Q: The site on protein-L-isoaspartate O-methyltransferase combines a strand edge that needs hydrogen bond partners, nonpolar side chains that need cover from water, and a polar, partly charged rim. How does a 68-residue minibinder satisfy all of these at once?

The target sequence is: MAWRSHGVNNADMVRNLRANGIIKSDAVANAMMAVDRKNYCPYAPYHDSPQSIGYSATISAPHMHAHALERLKNQLTPGEKALDVGSGSGYLTACMAVMLGESGRVVGIEHIPELVNLATKNIKNDNSNLLTERIKLIVGDGRQGYPSEAPFNAIHVGAAAPNLPQTTDSSTDEIYRQMVHHTLSP

The starting binder is: MKEIKVVFNFSPGKTKEERLEEIKMALEIPKESLKEQLENIKSPSQKKQAKKLIKDAEKLIEKVEKLL

Modelled complex:
Amino acid sequence: MAWRSHGVNNADMVRNLRANGIIKSDAVANAMMAVDRKNYCPYAPYHDSPQSIGYSATISAPHMHAHALERLKNQLTPGEKALDVGSGSGYLTACMAVMLGESGRVVGIEHIPELVNLATKNIKNDNSNLLTERIKLIVGDGRQGYPSEAPFNAIHVGAAAPNLPQTTDSSTDEIYRQMVHHTLSP
Amino acid sequence: MKEIKVVFNFSPGKTKEERLEEIKMALEIPKESLKEQLENIKSPSQKKQAKKLIKDAEKLIEKVEKLL
């Protein structure tokens, strides 16, 4: 686990994630370089840890974002469409939009209106061009998806866990293992 | 050939009941959203993948419900 991929700026953070083997592809490195985490994370933005963003919400650690993007890299290709449920700060949504390129599109869904406003502000401060046609942020129930723009071949569901639990409760561990298998299966 | 892929991120440090409820809610999202979008998926292989993901999520939800 790479809870030690801290940086002093965005480039340093990405370099360390790469040196630690968490970022494995140029596409993910380029996306995380292009999206400056300081615009989404007000406290210790380049520390490899989760941080509070207000509204009882958290931005995941950089290594968790990198893992998610690497697992989705074959779906997050130029021109494709993605659904980001629990878009939160907008950080991962913006990273996904970069990977999808100018002709791609990501729909971010968040049930807390204040978080949609926050994500919109964050992306505008970072790169407002993403908000024209590449990112659509919606207040809504993620279970409803966004059928008018379906299909989405990349779906991210926000509920970050830096580790799978090493618990004595084997039933809970089995469910986590099945969910990990589910996300790794075709 | 493009595959539909779902990735989950989970919060640490919860009680067993809170974690099971989080897992259930996380599984509901791909289950329901893929169901709502199924008619808009035109590729036969993507539609088959979506149906499989829905069925897998339903099976896991049943397991979670037995533990709650």

A: All structures and binding effects here are computed by a model, not measured. The binder's strand pairs with the target backbone from Asn153 to Ala159. Its first helix reaches across target Tyr176, Met179 and Arg143, and its second lies along target Ile175 and Gln178. Each mutant is compared with the parent sequence, meaning the best design so far.

Q: What does p.Leu53Tyr do in the binder's second helix?

A: It is disfavored by the calculation. Leu53 only grazes target His182, and the mutant cannot be placed reliably on the target. A larger, more rigid ring may fit poorly, but so faint a contact does not explain the loss. Leucine stays.

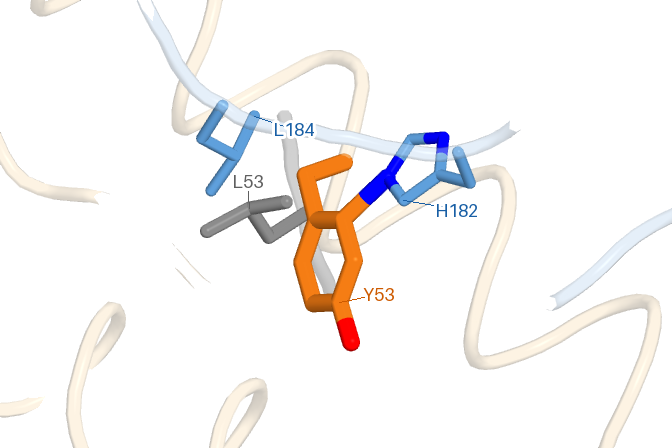
The p.Leu53Tyr substitution, with the old side chain in gray, the new one in orange, and target His182 and Leu184 in blue. In every panel, a dashed line is a polar contact in that particular model; some don't hold up in repeat predictions, and the text doesn't count them.

Q: And p.Ser11Gly, in the loop after the strand?

A: This mutant is predicted to bind more weakly and is dropped. Ser11 just brushes target Ala160 and Ala161, and where the glycine sits is uncertain. Glycine gives a backbone more freedom, so it may make this loop costlier to hold in place.

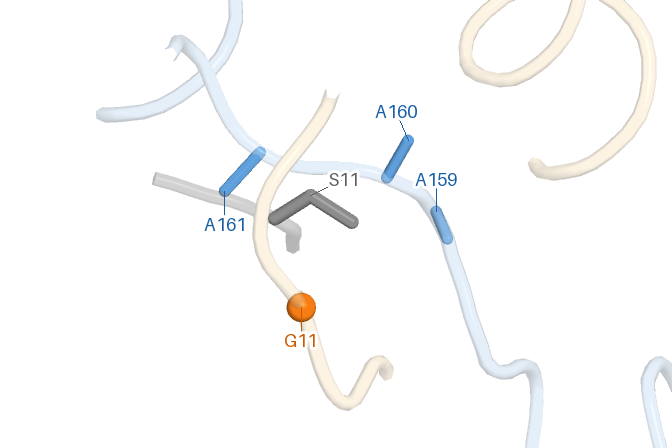
The p.Ser11Gly substitution beside target Ala159, Ala160 and Ala161.

Q: How does p.Glu22Asp fare in the first helix?

A: The calculation strongly disfavors it. Glu22 rests against target Ala159, while the mutant has no dependable bound structure. Since the charge is unchanged, the likelier causes are aspartate's shorter reach and lower tendency to form a helix. Glutamate is kept.

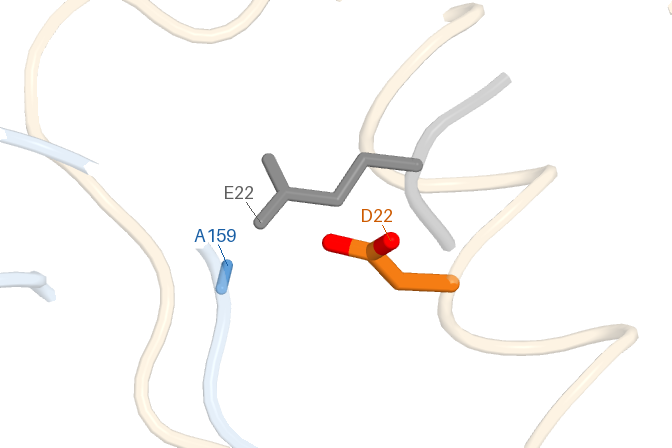
The p.Glu22Asp substitution beside target Ala159.

Q: What about p.Glu22Pro together with p.Leu67Gln?

A: Predicted binding is much weaker, and neither is kept. In the parent sequence, Glu22 meets target Ala159, and Leu67, near the end of the second helix, covers target Ser171 and Ile175. The new contacts are unclear. Proline could distort the first helix, and glutamine brings a polar amide to a largely nonpolar contact, so either might be responsible.

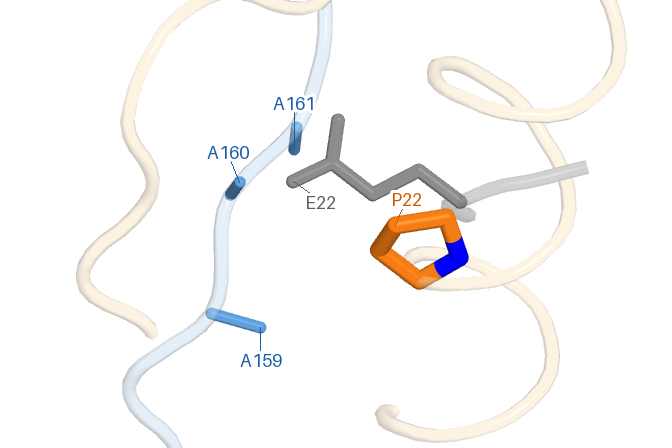
The p.Glu22Pro substitution near target Ala159, Ala160 and Ala161.

Q: Suppose p.Val7Trp is paired with p.Leu27Tyr.

A: That pair is heavily disfavored by the calculation and set aside. Val7 makes backbone hydrogen bonds with target Ile155 and Val157 while its side chain fits against target Ala68 and Leu72. Leu27, in the first helix, touches target Met179. No trustworthy arrangement emerges for the mutant, and an aromatic ring could be too bulky at either position.

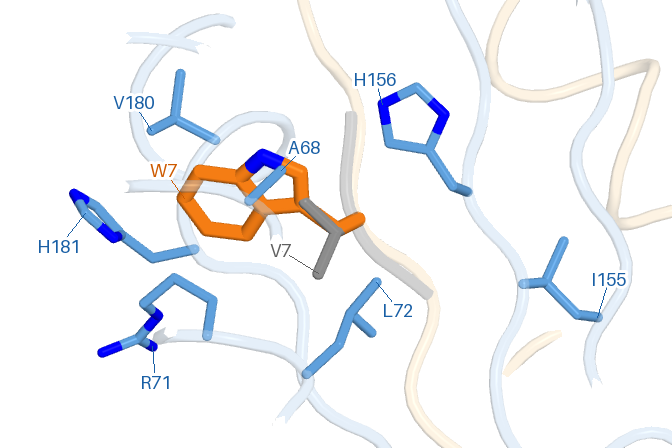
The p.Val7Trp substitution among target residues including Ala68, Arg71, Leu72 and Ile155.

Q: What happens with p.Ser33Asp?

A: It is predicted to bind much more weakly, so serine remains. Ser33, in the first helix, shares a backbone hydrogen bond with target Arg143. Aspartate might seem a natural partner for arginine, but where backbones approach so closely, there may be too little room or water for a carboxylate. The mutant's placement is too uncertain to confirm this.

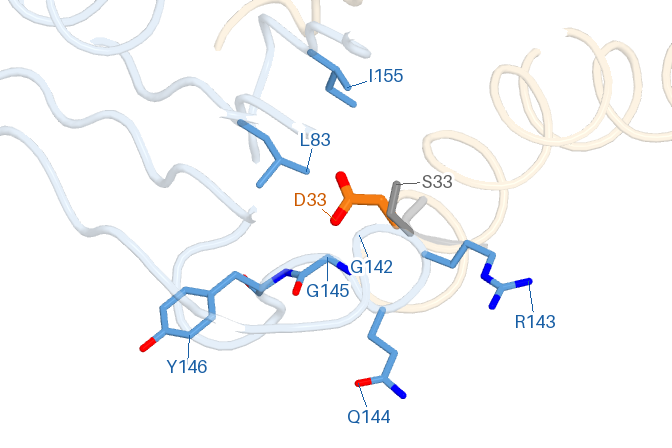
The p.Ser33Asp mutant laid onto the parent's pose, near target Gly142, Arg143 and Gln144.

Q: And p.Gln37Glu with p.Lys63Ser?

A: The calculation disfavors them by a wide margin, and both are discarded. Gln37 in the first helix lies against target Ala150 and Phe152, while Lys63 in the second touches and hydrogen bonds to target Gln178. The mutant's contacts are unresolved. The cost could come from putting a charge beside nonpolar groups, from losing lysine's reach, or from both.

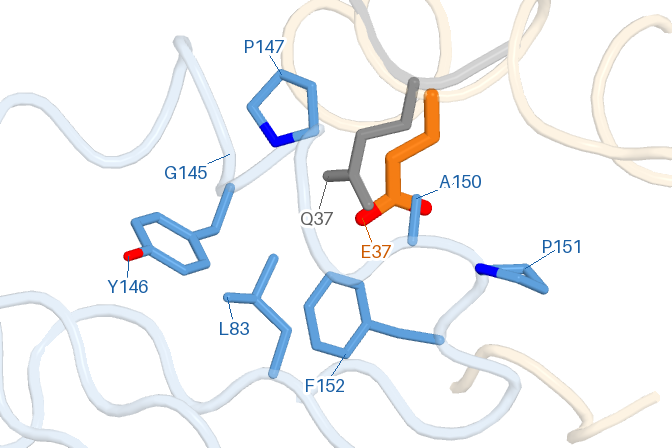
The p.Gln37Glu substitution, with the mutant laid onto the parent's pose, near target Pro147, Ala150 and Phe152.

Q: How about p.Leu67Phe alone?

A: Much weaker binding is predicted, so leucine stays. Leu67 sits on target Ser171 and Ile175, and the phenylalanine mutant finds no convincing fit. Both side chains are nonpolar, which suggests that size and shape matter here too.

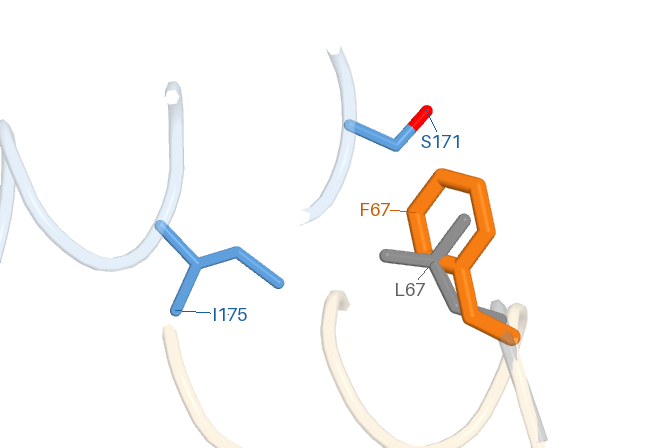
The p.Leu67Phe mutant laid onto the parent's pose, beside target Ser171 and Ile175.

Q: What comes of combining p.Val7Lys and p.Glu22Ile?

A: This mutant is strongly disfavored by the calculation and goes no further. Its bound geometry is uncertain, but lysine would bring a charge to where Val7 meets target Ala68 and Leu72. Isoleucine would replace the flexible glutamate beside target Ala159 with a branched, nonpolar group. Their effects cannot be separated.

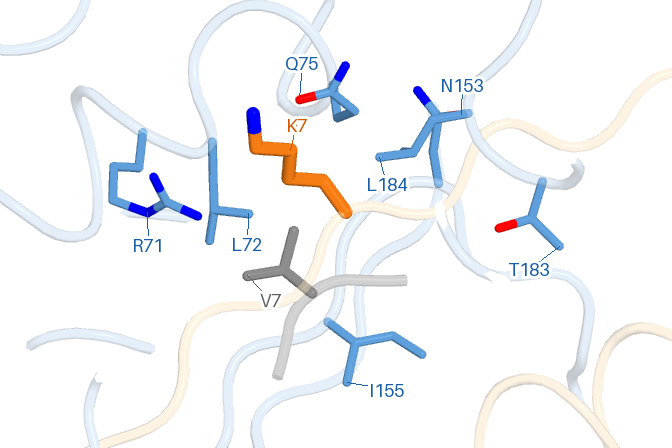
The p.Val7Lys substitution with target residues including Arg71, Leu72 and Ile155.

Q: And p.Ile23Leu with p.Leu53Ser?

A: They are predicted to bind far more weakly, and the parent sequence stands. Ile23, in the first helix, nestles against target Ile175, Tyr176 and Met179, whereas Leu53 only skims target His182. Leucine changes the branching at that nonpolar patch, and serine may destabilize the second helix. With no reliable mutant structure, neither can be singled out.

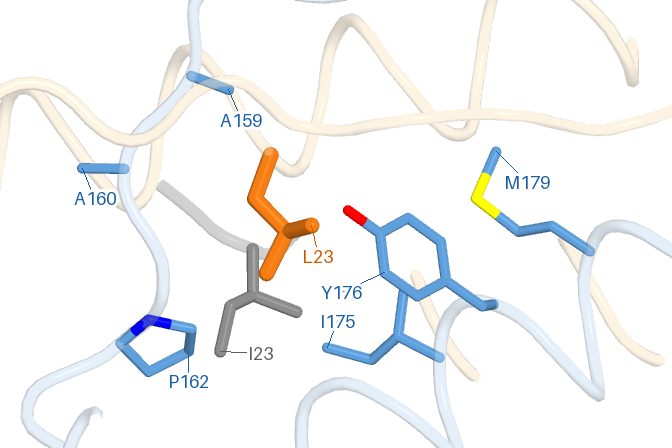
The p.Ile23Leu substitution with target residues including Ile175, Tyr176 and Met179.

Q: What does p.Lys5Thr do to the strand?

A: It is sharply disfavored by the calculation, so lysine is retained. The Lys5 backbone pairs with target Asn153 and Ile155. Its side chain runs along target Arg71, Leu72 and Gln75 and hydrogen bonds to the Arg71 backbone. Threonine generally suits strands but is probably too short for that job, although its own contacts cannot be assigned.

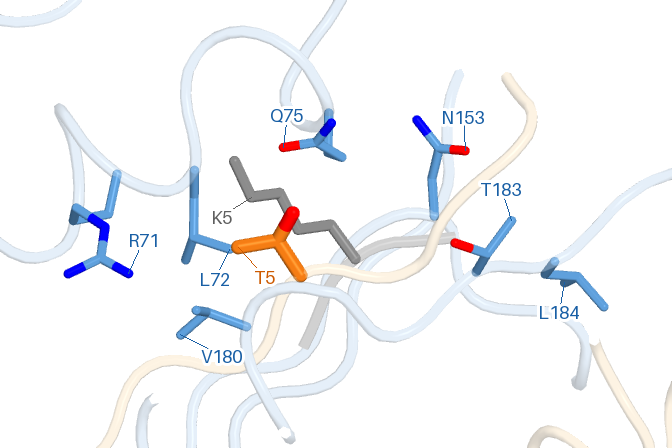
The p.Lys5Thr substitution near target Arg71, Leu72, Gln75 and Asn153.

Q: How do p.Phe8Ser and p.Ser11Asn fare together?

A: Expected binding is much weaker, and neither carries forward. Phe8 extends from the strand onto target Val157 and Met179, while Ser11 hardly meets target Ala160 and Ala161. Losing the ring's nonpolar cover is a plausible cause, but the mutant has no settled position and asparagine may contribute.

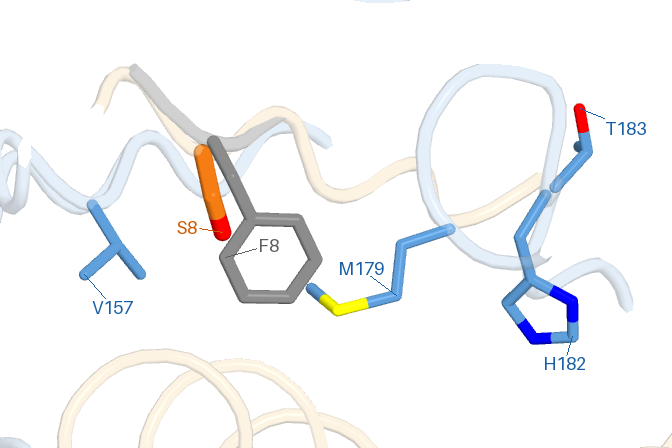
The p.Phe8Ser substitution near target Val157, Met179, His182 and Thr183.

Q: What about p.Asn40Tyr, late in the first helix?

A: The calculation strongly disfavors it, and asparagine stays. Asn40 hydrogen bonds to the backbone of target Pro147 and touches target Ala150. The mutant complex is poorly defined, but tyrosine is unlikely to reproduce a bond made by a short amide.

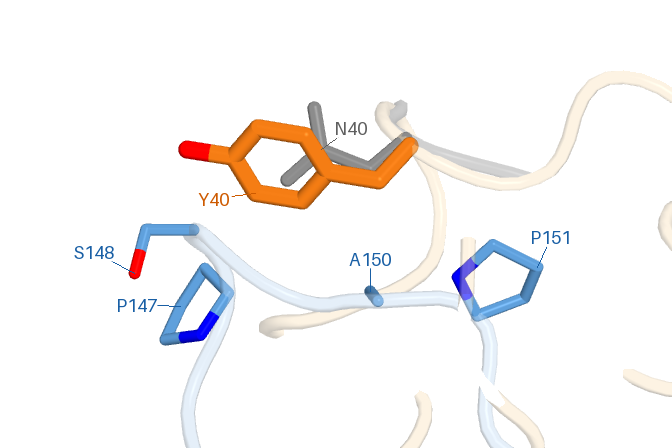
The p.Asn40Tyr mutant laid onto the parent's pose, near target Pro147, Ser148, Ala150 and Pro151.

Q: And p.Ile23Met?

A: It is predicted to bind much more tightly and becomes the parent sequence. Met23 touches target Ile175, Tyr176 and Met179, just as isoleucine does. Elsewhere, binder Arg19 loses contact with target Thr172, and binder Ile29 with target Arg143, so the contacts alone do not explain the gain. A flexible, unbranched side chain may simply conform better to this nonpolar patch.

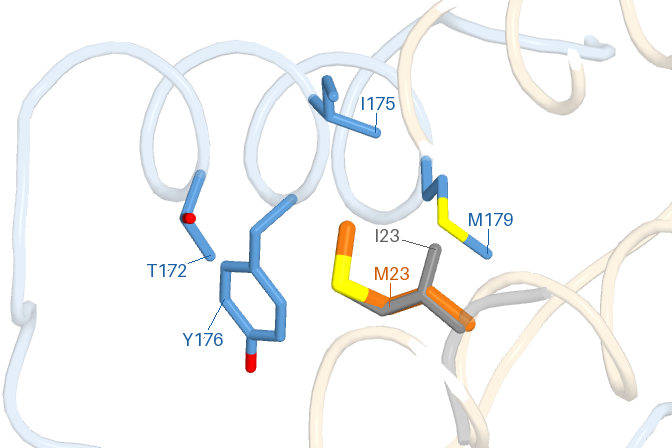
The p.Ile23Met substitution against target Thr172, Ile175, Tyr176 and Met179.

Q: With Met23 in place, what does p.Asn9Leu do?

A: Predicted binding is essentially unchanged, so it is not adopted. In the parent sequence, Asn9 touches target Met64 and pairs its backbone with target Val157 and Ala159. Leucine keeps all this and also reaches target Ala68 and His156. Binder Ser11 gains contact with target Ala161, and binder Gln46 gains a hydrogen bond to target Asn153. Added contacts evidently need not improve the prediction.

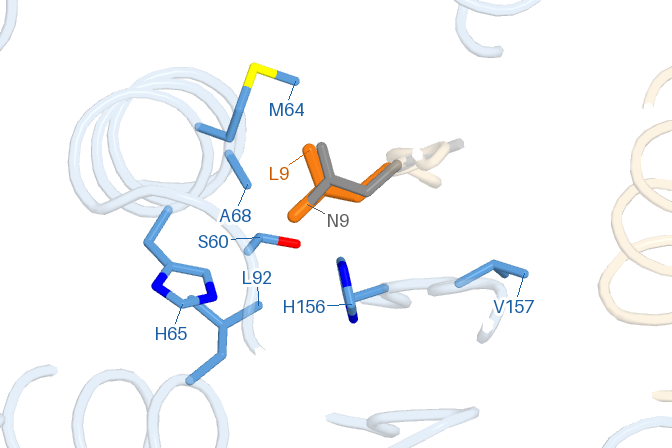
The p.Asn9Leu substitution among target residues including Met64, Ala68 and His156.

Q: What about p.Asn9Glu with p.Leu53Ile?

A: This mutant is favored by the calculation, and both substitutions join the parent sequence. Glu9 preserves the strand pairing, gives up target Met64, settles against target His156, and hydrogen bonds to target Ser60 and His156. Ile53 touches target Leu184, as Leu53 does in the Met23 background. A carboxylate can satisfy polar partners that leucine at position 9 cannot, which makes Glu9 an attractive explanation, but no mutant isolates it from Ile53.

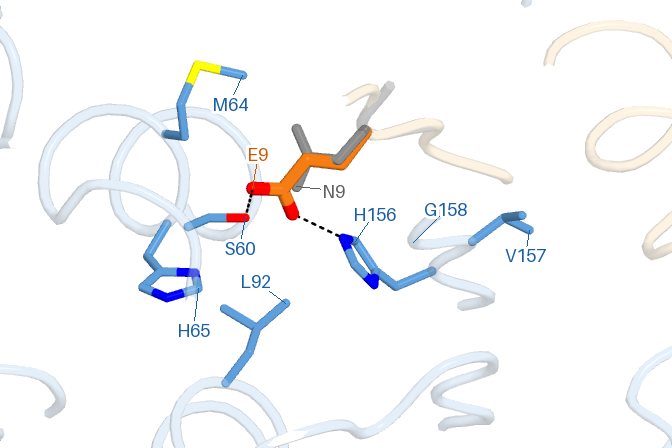
The p.Asn9Glu substitution among target residues including Ser60, Met64 and His156.

Q: On that background, how do p.Asn40Tyr and p.Ala50Val fare?

A: They are predicted to bind far more weakly, and neither is kept. Tyr40 lies on target Ala150 and Pro151 but lacks asparagine's hydrogen bond to the target Pro147 backbone. Position 50, in the second helix, has no persistent target contact with either side chain. Binder Ile4 replaces Lys2 against target Asn153, while binder Ser11 and Pro30 pick up target Ala160 and Leu184, respectively. Since tyrosine alone is also disfavored in the starting binder, the lost bond is a reasonable suspect, though valine may add to the cost.

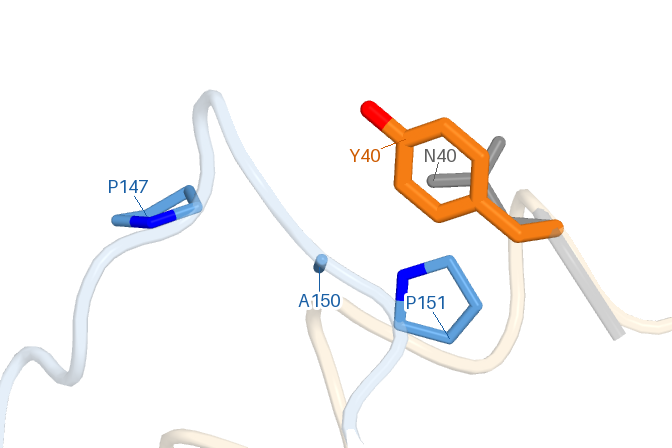
The p.Asn40Tyr substitution, with the parent binder laid onto the mutant's pose, near target Pro147, Ala150 and Pro151.

Q: And p.Ala26His, in the first helix?

A: The calculation favors it, and it carries forward. Ala26 scarcely reaches target Val157 and Met179, whereas His26 rests on Val157, perhaps filling space that a methyl group leaves open. Elsewhere, binder Met23 gains contact with target Thr172, Glu28 forms a salt bridge with target Arg143, and Gln46 hydrogen bonds to target Asn153. Some of the benefit may therefore come from adjustments across the interface.

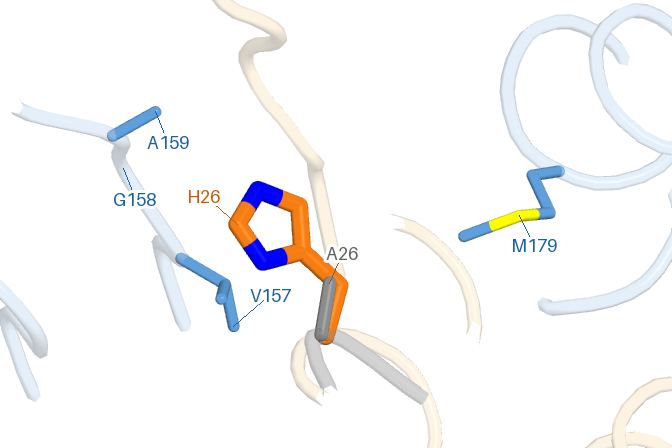
The p.Ala26His substitution near target Val157, Gly158, Ala159 and Met179.

Q: Which design is best overall?

A: The one carrying p.Asn9Glu, p.Ile23Met, p.Ala26His and p.Leu53Ile. It is predicted to bind much more tightly than the starting binder, and its interface is modelled with confidence. In that model, Glu9 retains its bonds to target His156 and Val157, though not those to Ser60 and Ala159.

Its sequence is: MKEIKVVFEFSPGKTKEERLEEMKMHLEIPKESLKEQLENIKSPSQKKQAKKIIKDAEKLIEKVEKLL

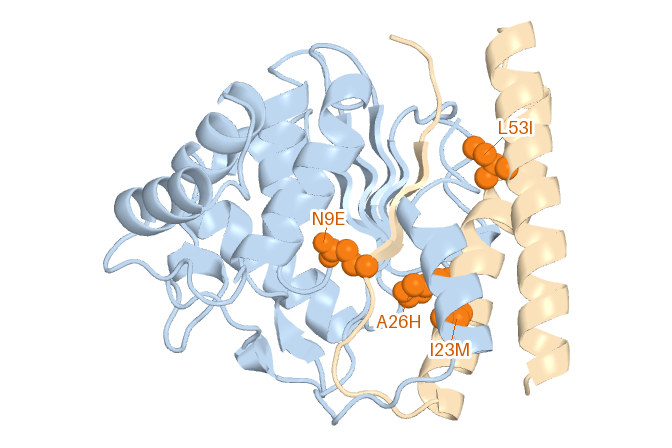
The whole final complex, with the target in pale blue, the binder in pale orange, and side chains that differ from the start as orange spheres.

Q: So what does this target want from a binder?

A: The predictions favor a strand paired with target Asn153, Ile155 and Val157, bearing a long Lys5, a compact nonpolar Val7, an aromatic Phe8 and probably a hydrogen bond acceptor at position 9. In the helices, they favor flexible Met23 on the patch around target Tyr176, His26 against target Val157, and aliphatic side chains at 53 and 67. Toward the rim, they favor keeping binder Ser11, Glu22, a small Ser33 and the amide of Asn40.

They disfavor shortening binder Lys5 or Glu22, putting glycine at 11 or aspartate at 33, and placing the aromatic rings tried at 40, 53 or 67. The preferences at positions 7 and 8, and for Glu9 and Ile53, are less certain because they rest on paired substitutions. Overall, the predictions favor side chains that match the local shape and polarity over ones that merely add bulk.